Researcher: The surface this minibinder covers spans a helix, a strand and nearby loops of a DUF3568 family protein from an Armatimonadota bacterium.

Target: MKWTGWLAVTTVTILLLSGTGHAADVYCGSMRCFEVKIAAGGHSAQARADRAMNVLNQYLGGKTGKFTLRTKRSHVEVLLNGDLLVTVTTADVRAAQSQSTRALAGSWRAALSRAFEATKAQK

Starting binder: SPEELFEEFKKKAEEILEEAKKKKLDSDELIKADNEVQELMYKFKEKVEKLPAPTEEEKERQKEIIRKGMEVGEKISEEIFKLIEEAEQ

Computed backbone of the complex, before any changes:
């Protein structure tokens, strides 16, 4: 399962070449956390998802995974141990039909925390 | 004991949620409240993990208490999340 999850991340290039569209899933191990539906901040949905997964993988090797939110004027940052994992924008809110950047960010952070802890427990 | 640490965390986290409801915090204040709950939850987990567990039974009890505490923290964050949605209507 973890091996397959790694393989899936490695084959993301193939999915991008196959035209999987604008959305990209963020995985922690084998667990899907949330979907990045659109491009934002000059980065494709896949690039944003890839960065988030890179940050997750950086800490899965044994460190505590503390997920917090940092509010800015027009967006909310989701942080893992102080490192920026993903930015929730008003465009994300519209695409997800959410109430606000704060509400959507809370949802993403909750999914990340659950998945991170579950993935670490599998060892 | 792991149970004492759990009850201490749970009490503090519930107090944060109750104060948030009582004071009708705005969404920025609610985010700070949620960050505080997250900090308490992870400190609780760390404290339990540092306790001696000389038997497999004690190790399993520690794991179960941590799991229950993470569940409590998640539920309290979900409640704060609902308050954020209400505050931003």
């Amino acid at each position: 399962m973890k091996w397959t999850g790694w393989l899936a991340v490695t084959t993301v290039t193939i999915l991008l070449l196959s035209g999987t569209g604008h959305a990209a899933d963020v995985y922690c191990g084998s667990m899907r956390c949330f979907e990045v539906k659109i491009a934002a901040g000059g980065h494709s949905a896949q690039a944003r998802a890839d960065r988030a997964m890179n940050v997750l993988n950086q800490y899965l090797g044994g460190k505590t995974g503390k997920f917090t939110l940092r509010t800015k004027r027009s967006h909310v940052e989701v942080l893992l141990n102080g490192d920026l994992l993903v930015t929730v924008t008003t465009a994300d809110v519209r695409a997800a039909q959410s109430q606000s950047t704060r509400a959507l960010a809370g949802s993403w952070r909750a999914a990340l925390s659950r998945a991170f802890e579950a993935t670490k427990a599998q060892k | 004991s792991p149970e004492e640490l759990f009850e201490e965390f749970k009490k503090k986290a519930e107090e944060i949620l109750e104060e948030a409801k009582k004071k009708k915090l705005d969404s920025d204040e609610l985010i700070k409240a949620d960050n505080e709950v997250q900090e308490l939850m992870y400190k609780f987990k760390e404290k339990v993990e540092k306790l001696p567990a000389p038997t497999e039974e004690e190790k399993e009890r520690q794991k179960e208490i941590i799991r229950k505490g993470m569940e409590v923290g998640e539920k309290i964050s979900e409640e704060i999340f609902k308050l954020i949605e209400e505050a931003e209507q």

Modeller: Every structure and outcome here is computed, and none is confirmed by experiment. Substitutions are always in the binder, and each round builds on the best design so far, the baseline.

Researcher: Would isoleucine in place of Tyr42, with leucine in place of Glu88, weaken binding?

Modeller: Yes, predicted binding weakens. Tyr42, on binder helix 2, hydrogen-bonds to target Ser113 and the Gly65 backbone, while Glu88, on helix 3, engages target Ser100 and Arg102. Neither new side chain can form such bonds, and the variant has no reliable placement.

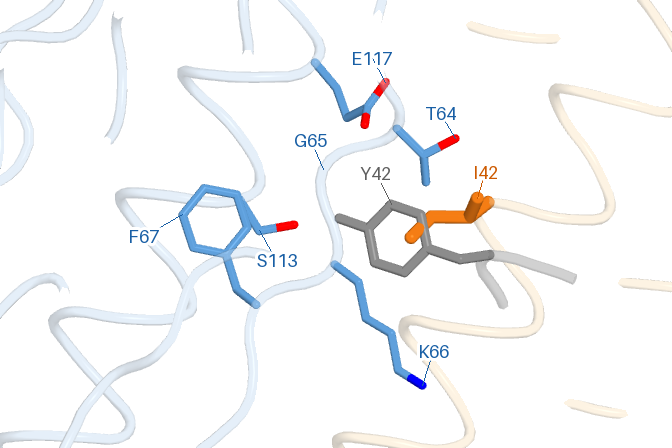
Isoleucine (orange) in place of Tyr42 (gray), with target residues including Gly65, Lys66 and Ser113 in blue. In every panel, a dashed line is a polar contact in that particular model; some don't hold up in repeat predictions, and the text doesn't count them.

Researcher: Does glutamate in place of Asp34, with lysine in place of Gln38, hurt or help?

Modeller: It hurts predicted binding, leaving the pose uncertain. Both original helix 2 residues engage target Arg109, which lysine might repel, though the substitutions cannot be separated.

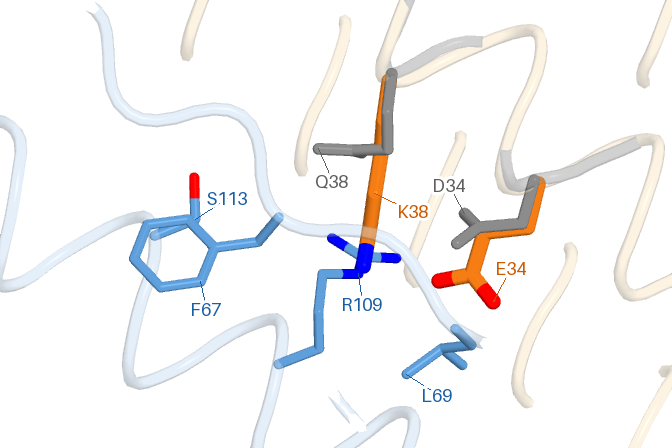
Glu34 and Lys38 overlaid on the baseline pose, with target Arg109.

Researcher: Does glutamine in place of Glu74 improve binding?

Modeller: No, predicted binding declines. Glu74, on helix 3, only grazes target Arg114 and the variant has no dependable pose, so contacts explain little.

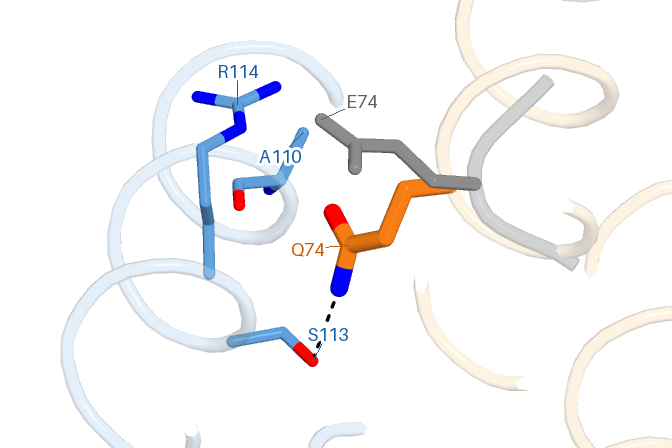
Glutamine in place of Glu74, with target Ser113 and Arg114.

Researcher: How does glutamate in place of Ile84 alter recognition?

Modeller: Modelled recognition worsens, with no settled pose. Ile84, on helix 3, rests against target Arg102, perhaps favoring its hydrocarbon stem over its charged tip.

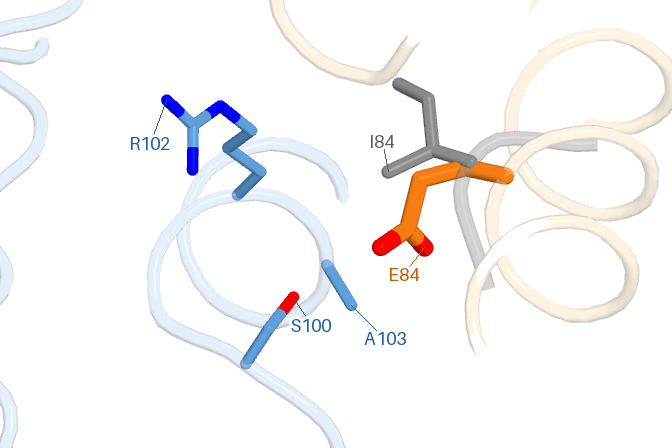
Glu84 overlaid on the baseline pose, with target Ser100, Arg102 and Ala103.

Researcher: Does glutamine in place of Asn35, plus glutamate in place of Ile84, leave less affinity?

Modeller: Yes, predicted affinity falls, and placement is unreliable. Asn35, on helix 2, hydrogen-bonds to the backbone of target Leu69. A longer amide might fit poorly, but Glu84 is already unfavorable alone.

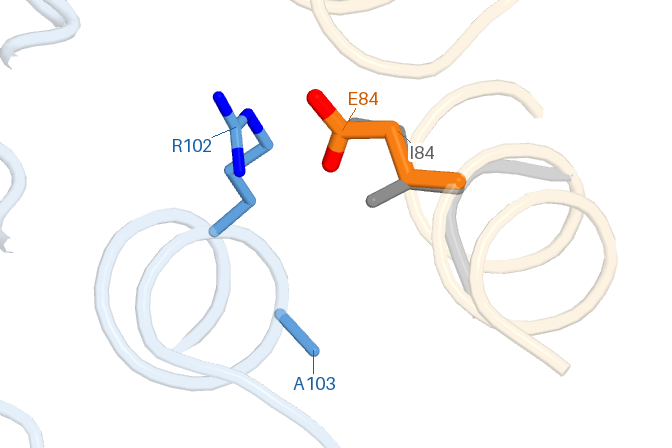
This variant's Glu84 overlaid on the baseline pose, with target Arg102 and Ala103.

Researcher: Would arginine in place of Lys45, with methionine in place of Glu74, bind less well?

Modeller: No, it is predicted to bind better and becomes the baseline. Lys45, on helix 2, sits near the like charge of target Lys120. Arginine does too, but adds a salt bridge to target Glu117 and a hydrogen bond to the Gly65 backbone. Met74 lies against target Ser113, and binder Glu71 pairs with target Arg114, although binder Asn35 and Tyr42 lose bonds to the target backbone. Either substitution could drive the gain.

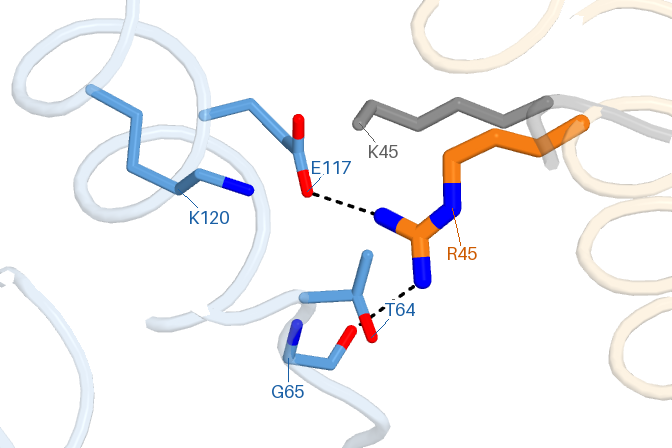
Arginine in place of Lys45, with target Gly65, Glu117 and Lys120.

Researcher: Does glutamate in place of Asp28, with arginine in place of Ile84, hurt or help?

Modeller: It hurts predicted binding greatly, and no clear pose emerges. Asp28, on helix 2, pairs with target Arg102, which Ile84 now only brushes. Another arginine there may be repelled.

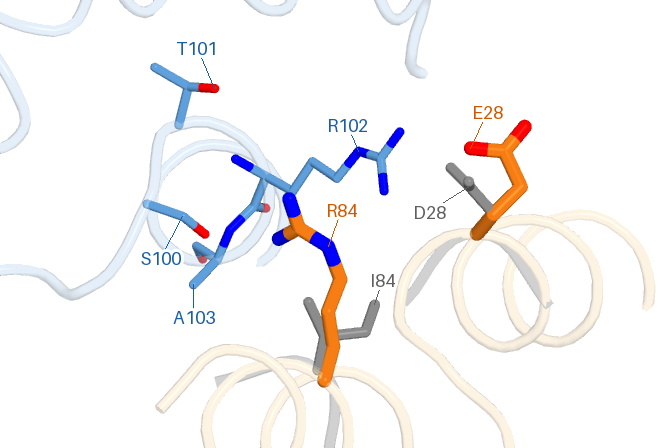
Glu28 and Arg84 overlaid on the baseline pose, with target Arg102.

Researcher: Does tryptophan in place of Arg45 improve on the baseline?

Modeller: No, predicted binding declines sharply, without a trustworthy pose. A bulky, neutral ring cannot keep the salt bridge to target Glu117, which probably matters.

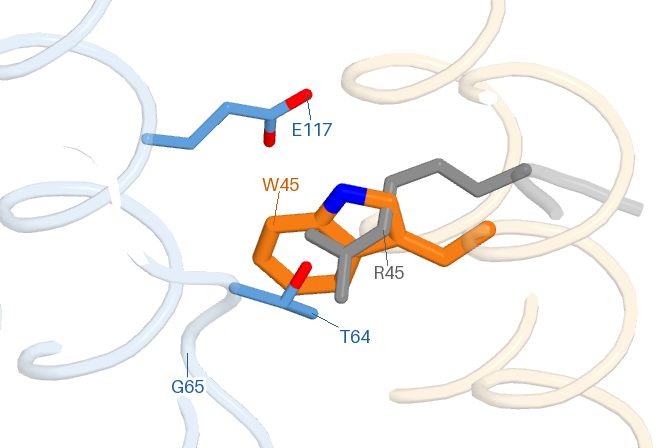
Tryptophan in place of Arg45, with target Thr64, Gly65 and Glu117.

Researcher: How do serine in place of Asp28 and arginine in place of Glu88 alter recognition?

Modeller: Modelled recognition worsens greatly, and the pose is unresolved. Both acids form salt bridges with target Arg102, so removing them while adding positive charge plausibly turns attraction into repulsion.

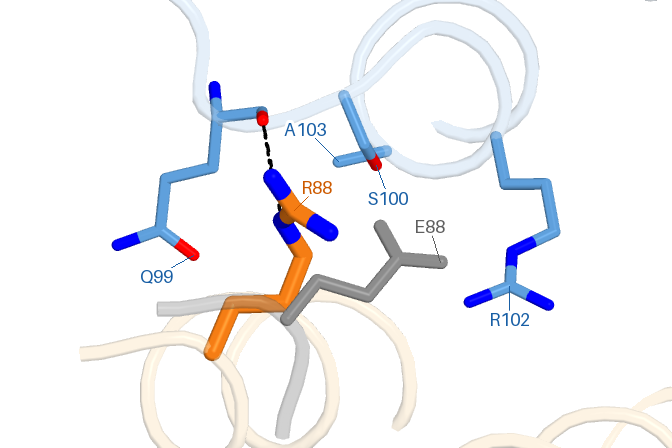
Arginine in place of Glu88, with target Ser100 and Arg102.

Researcher: Does asparagine in place of Asp28, with leucine in place of Met74, retain less affinity?

Modeller: No, predicted affinity is about the same, and the baseline stays. Leucine keeps methionine's contact with target Ser113. Asn28 makes no lasting contact, suggesting that this bridge to target Arg102 is dispensable here.

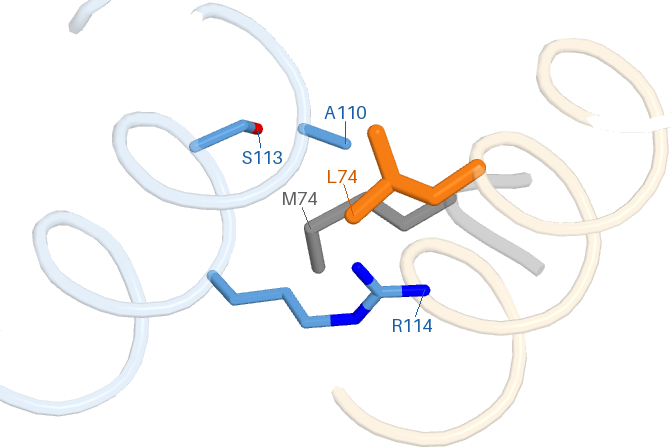
Leucine in place of Met74, with target Ser113 and Arg114.

Researcher: Would glutamine in place of both Tyr42 and Arg45 weaken binding?

Modeller: Yes, predicted binding is far weaker, with no convincing placement. Tyr42 lies against target Lys66 and bonds to the Phe67 backbone, while Arg45 holds target Gly65 and Glu117. Glutamine offers neither ring nor charge, which may explain the loss.

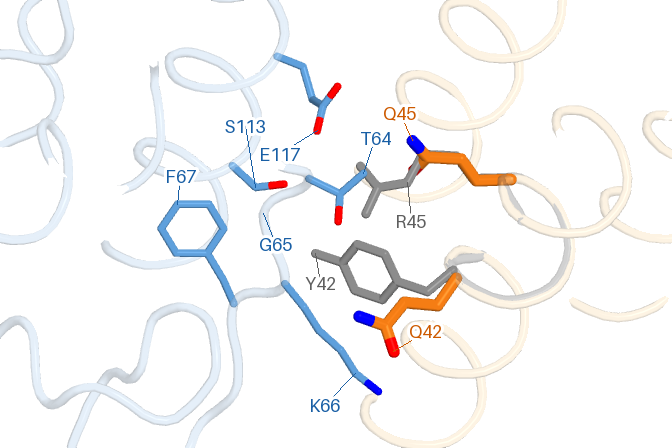
Gln42 and Gln45 overlaid on the baseline pose, with target Gly65, Lys66 and Glu117.

Researcher: Does aspartate in place of Glu39, with leucine in place of Ile84, hurt or help?

Modeller: It helps predicted binding greatly, and both carry forward. Asp39, on helix 2, keeps the salt bridge to target Lys66. Leu84 settles against target Arg102 and Ala103, which isoleucine hardly reaches. Binder Ile31 and Asn35 gain contacts with the target strand, although Ser27, Tyr42 and Arg45 each lose a hydrogen bond to the target. Closer packing may be responsible, but neither substitution is isolated.

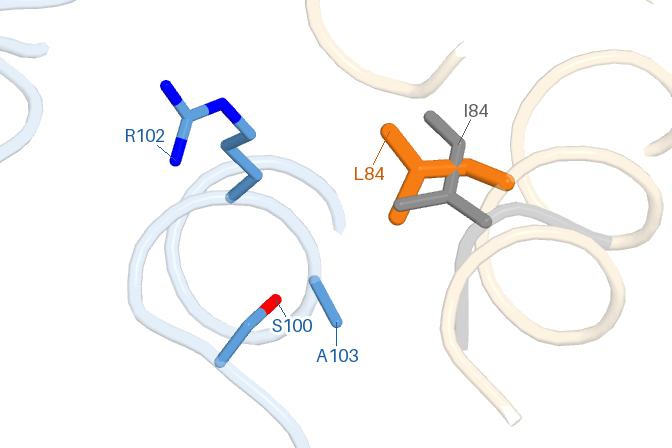
Leucine in place of Ile84, with target Arg102 and Ala103.

Researcher: Does asparagine in place of Met70 improve binding?

Modeller: Yes, predicted binding improves greatly, giving a new baseline. Both side chains touch target Glu117 from helix 3, so the benefit may be indirect. Binder Arg45 gains hydrogen bonds to target Thr64 and the Gly65 backbone, nestles against Glu117 and is no longer near Lys120.

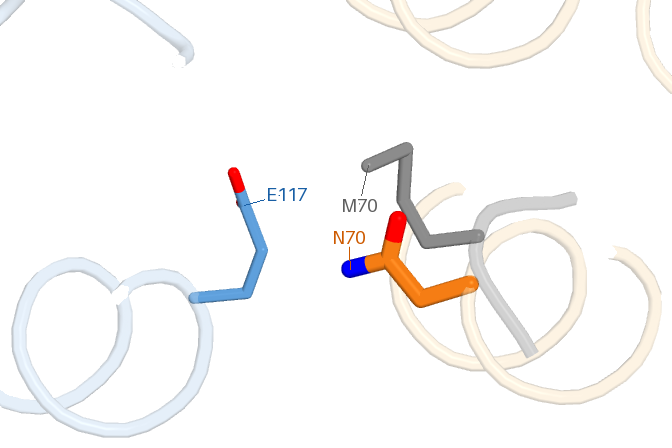
Asparagine in place of Met70, with target Glu117.

Researcher: How do glutamate in place of Asp28 and asparagine in place of Gln38 alter recognition?

Modeller: Modelled recognition worsens sharply, leaving placement in doubt. Asp28 pairs with target Arg102, and Gln38 leans on target Arg109. This round preserves both chemical groups, so side-chain length may matter at either position.

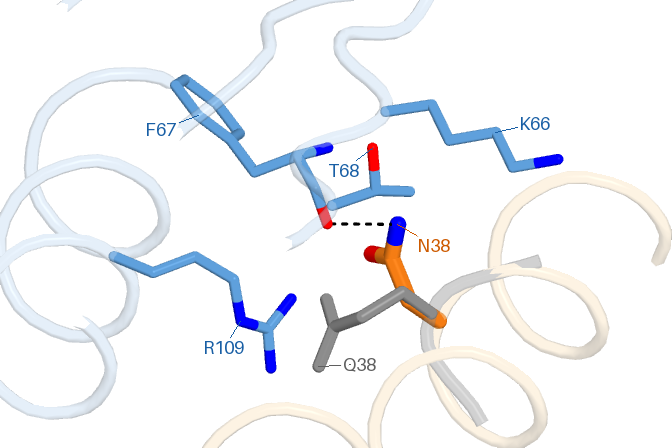
Asparagine in place of Gln38, with target Phe67 and Arg109.

Researcher: Does tryptophan in place of Ser27, with aspartate in place of Glu49, retain less affinity?

Modeller: Yes, predicted affinity is far lower. On helix 2, Ser27 skims target Arg102, whereas tryptophan presses against it and Thr71. Position 49 trades a faint contact with target Thr64 for one with Lys63. Binder Asp28 loses its salt bridge and Leu84 its contact with target Ala103, so the ring may crowd its neighbors.

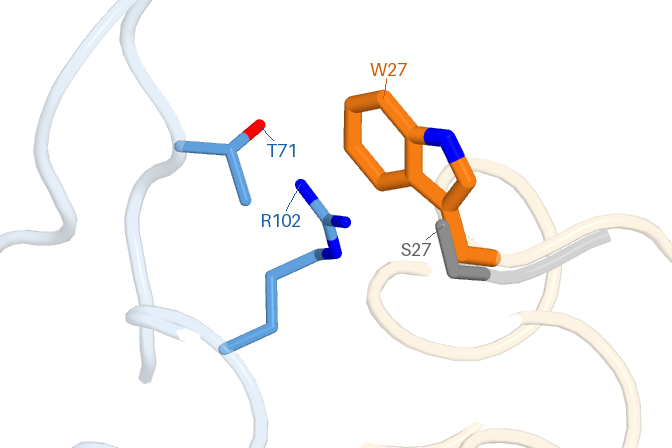
Tryptophan in place of Ser27, with target Thr71 and Arg102.

Researcher: Would glutamate in place of Asp34, with glutamine in place of Glu85, bind less well?

Modeller: Yes, predicted binding is much weaker, with no firm pose. Asp34 pairs with target Arg109, and Glu85, on helix 3, contacts target Gln99. Both rounds containing Glu34 lose ground, hinting that the shorter acid fits better, though neither isolates it.

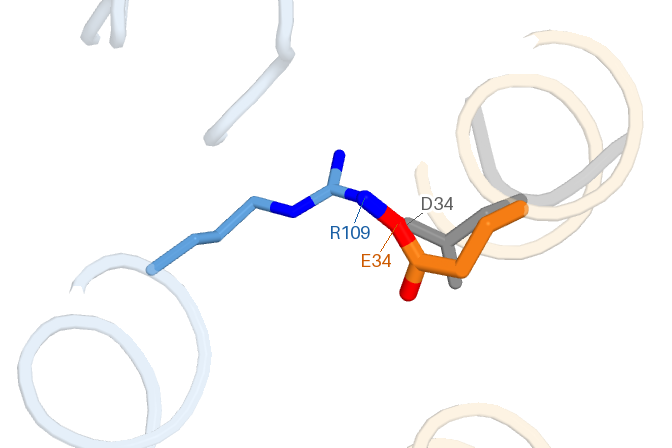
Glutamate in place of Asp34, with target Arg109.

Researcher: Which design is best overall?

Modeller: The one carrying Asp39, Arg45, Asn70, Met74 and Leu84. It is predicted to bind far better than the start, with a confidently modelled interface.

Its sequence: SPEELFEEFKKKAEEILEEAKKKKLDSDELIKADNEVQDLMYKFREKVEKLPAPTEEEKERQKEIIRKGNEVGMKISEEIFKLLEEAEQ

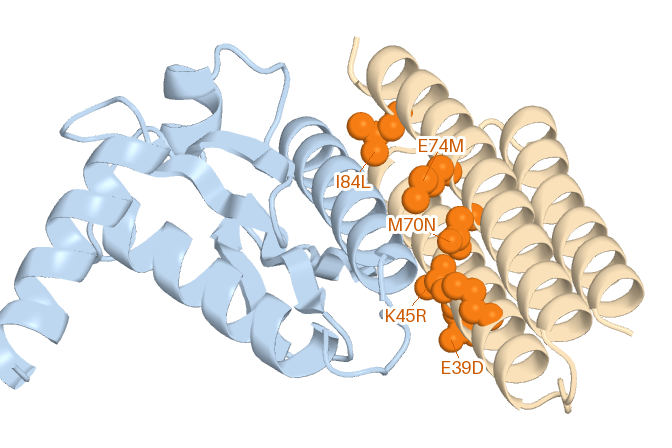
The final complex, with the target pale blue, the binder pale orange and side chains that differ from the start as orange spheres.

Researcher: What does this target want from a binder?

Modeller: The predictions favor acids facing its positive residues: binder Asp34 at target Arg109, Asp39 at Lys66, Glu78 at Arg114, and some negative charge near Arg102. At target Glu117, they favor binder Arg45 accompanied by the small, polar Asn70.

Binder Ile31, Asn35, Tyr42 and Phe81 cover the target strand and adjoining loop, mostly through nonpolar contact, with asparagine adding a backbone hydrogen bond. The favored designs also keep binder Gln38, with leucine at 84 and a nonpolar side chain at 74.

The predictions argue against glutamate at 84 and tryptophan at 45. Less certainly, because these come in pairs, they disfavor arginine at 84 or 88, bulk at 27, longer acids at 28 or 34, and losing the ring at 42.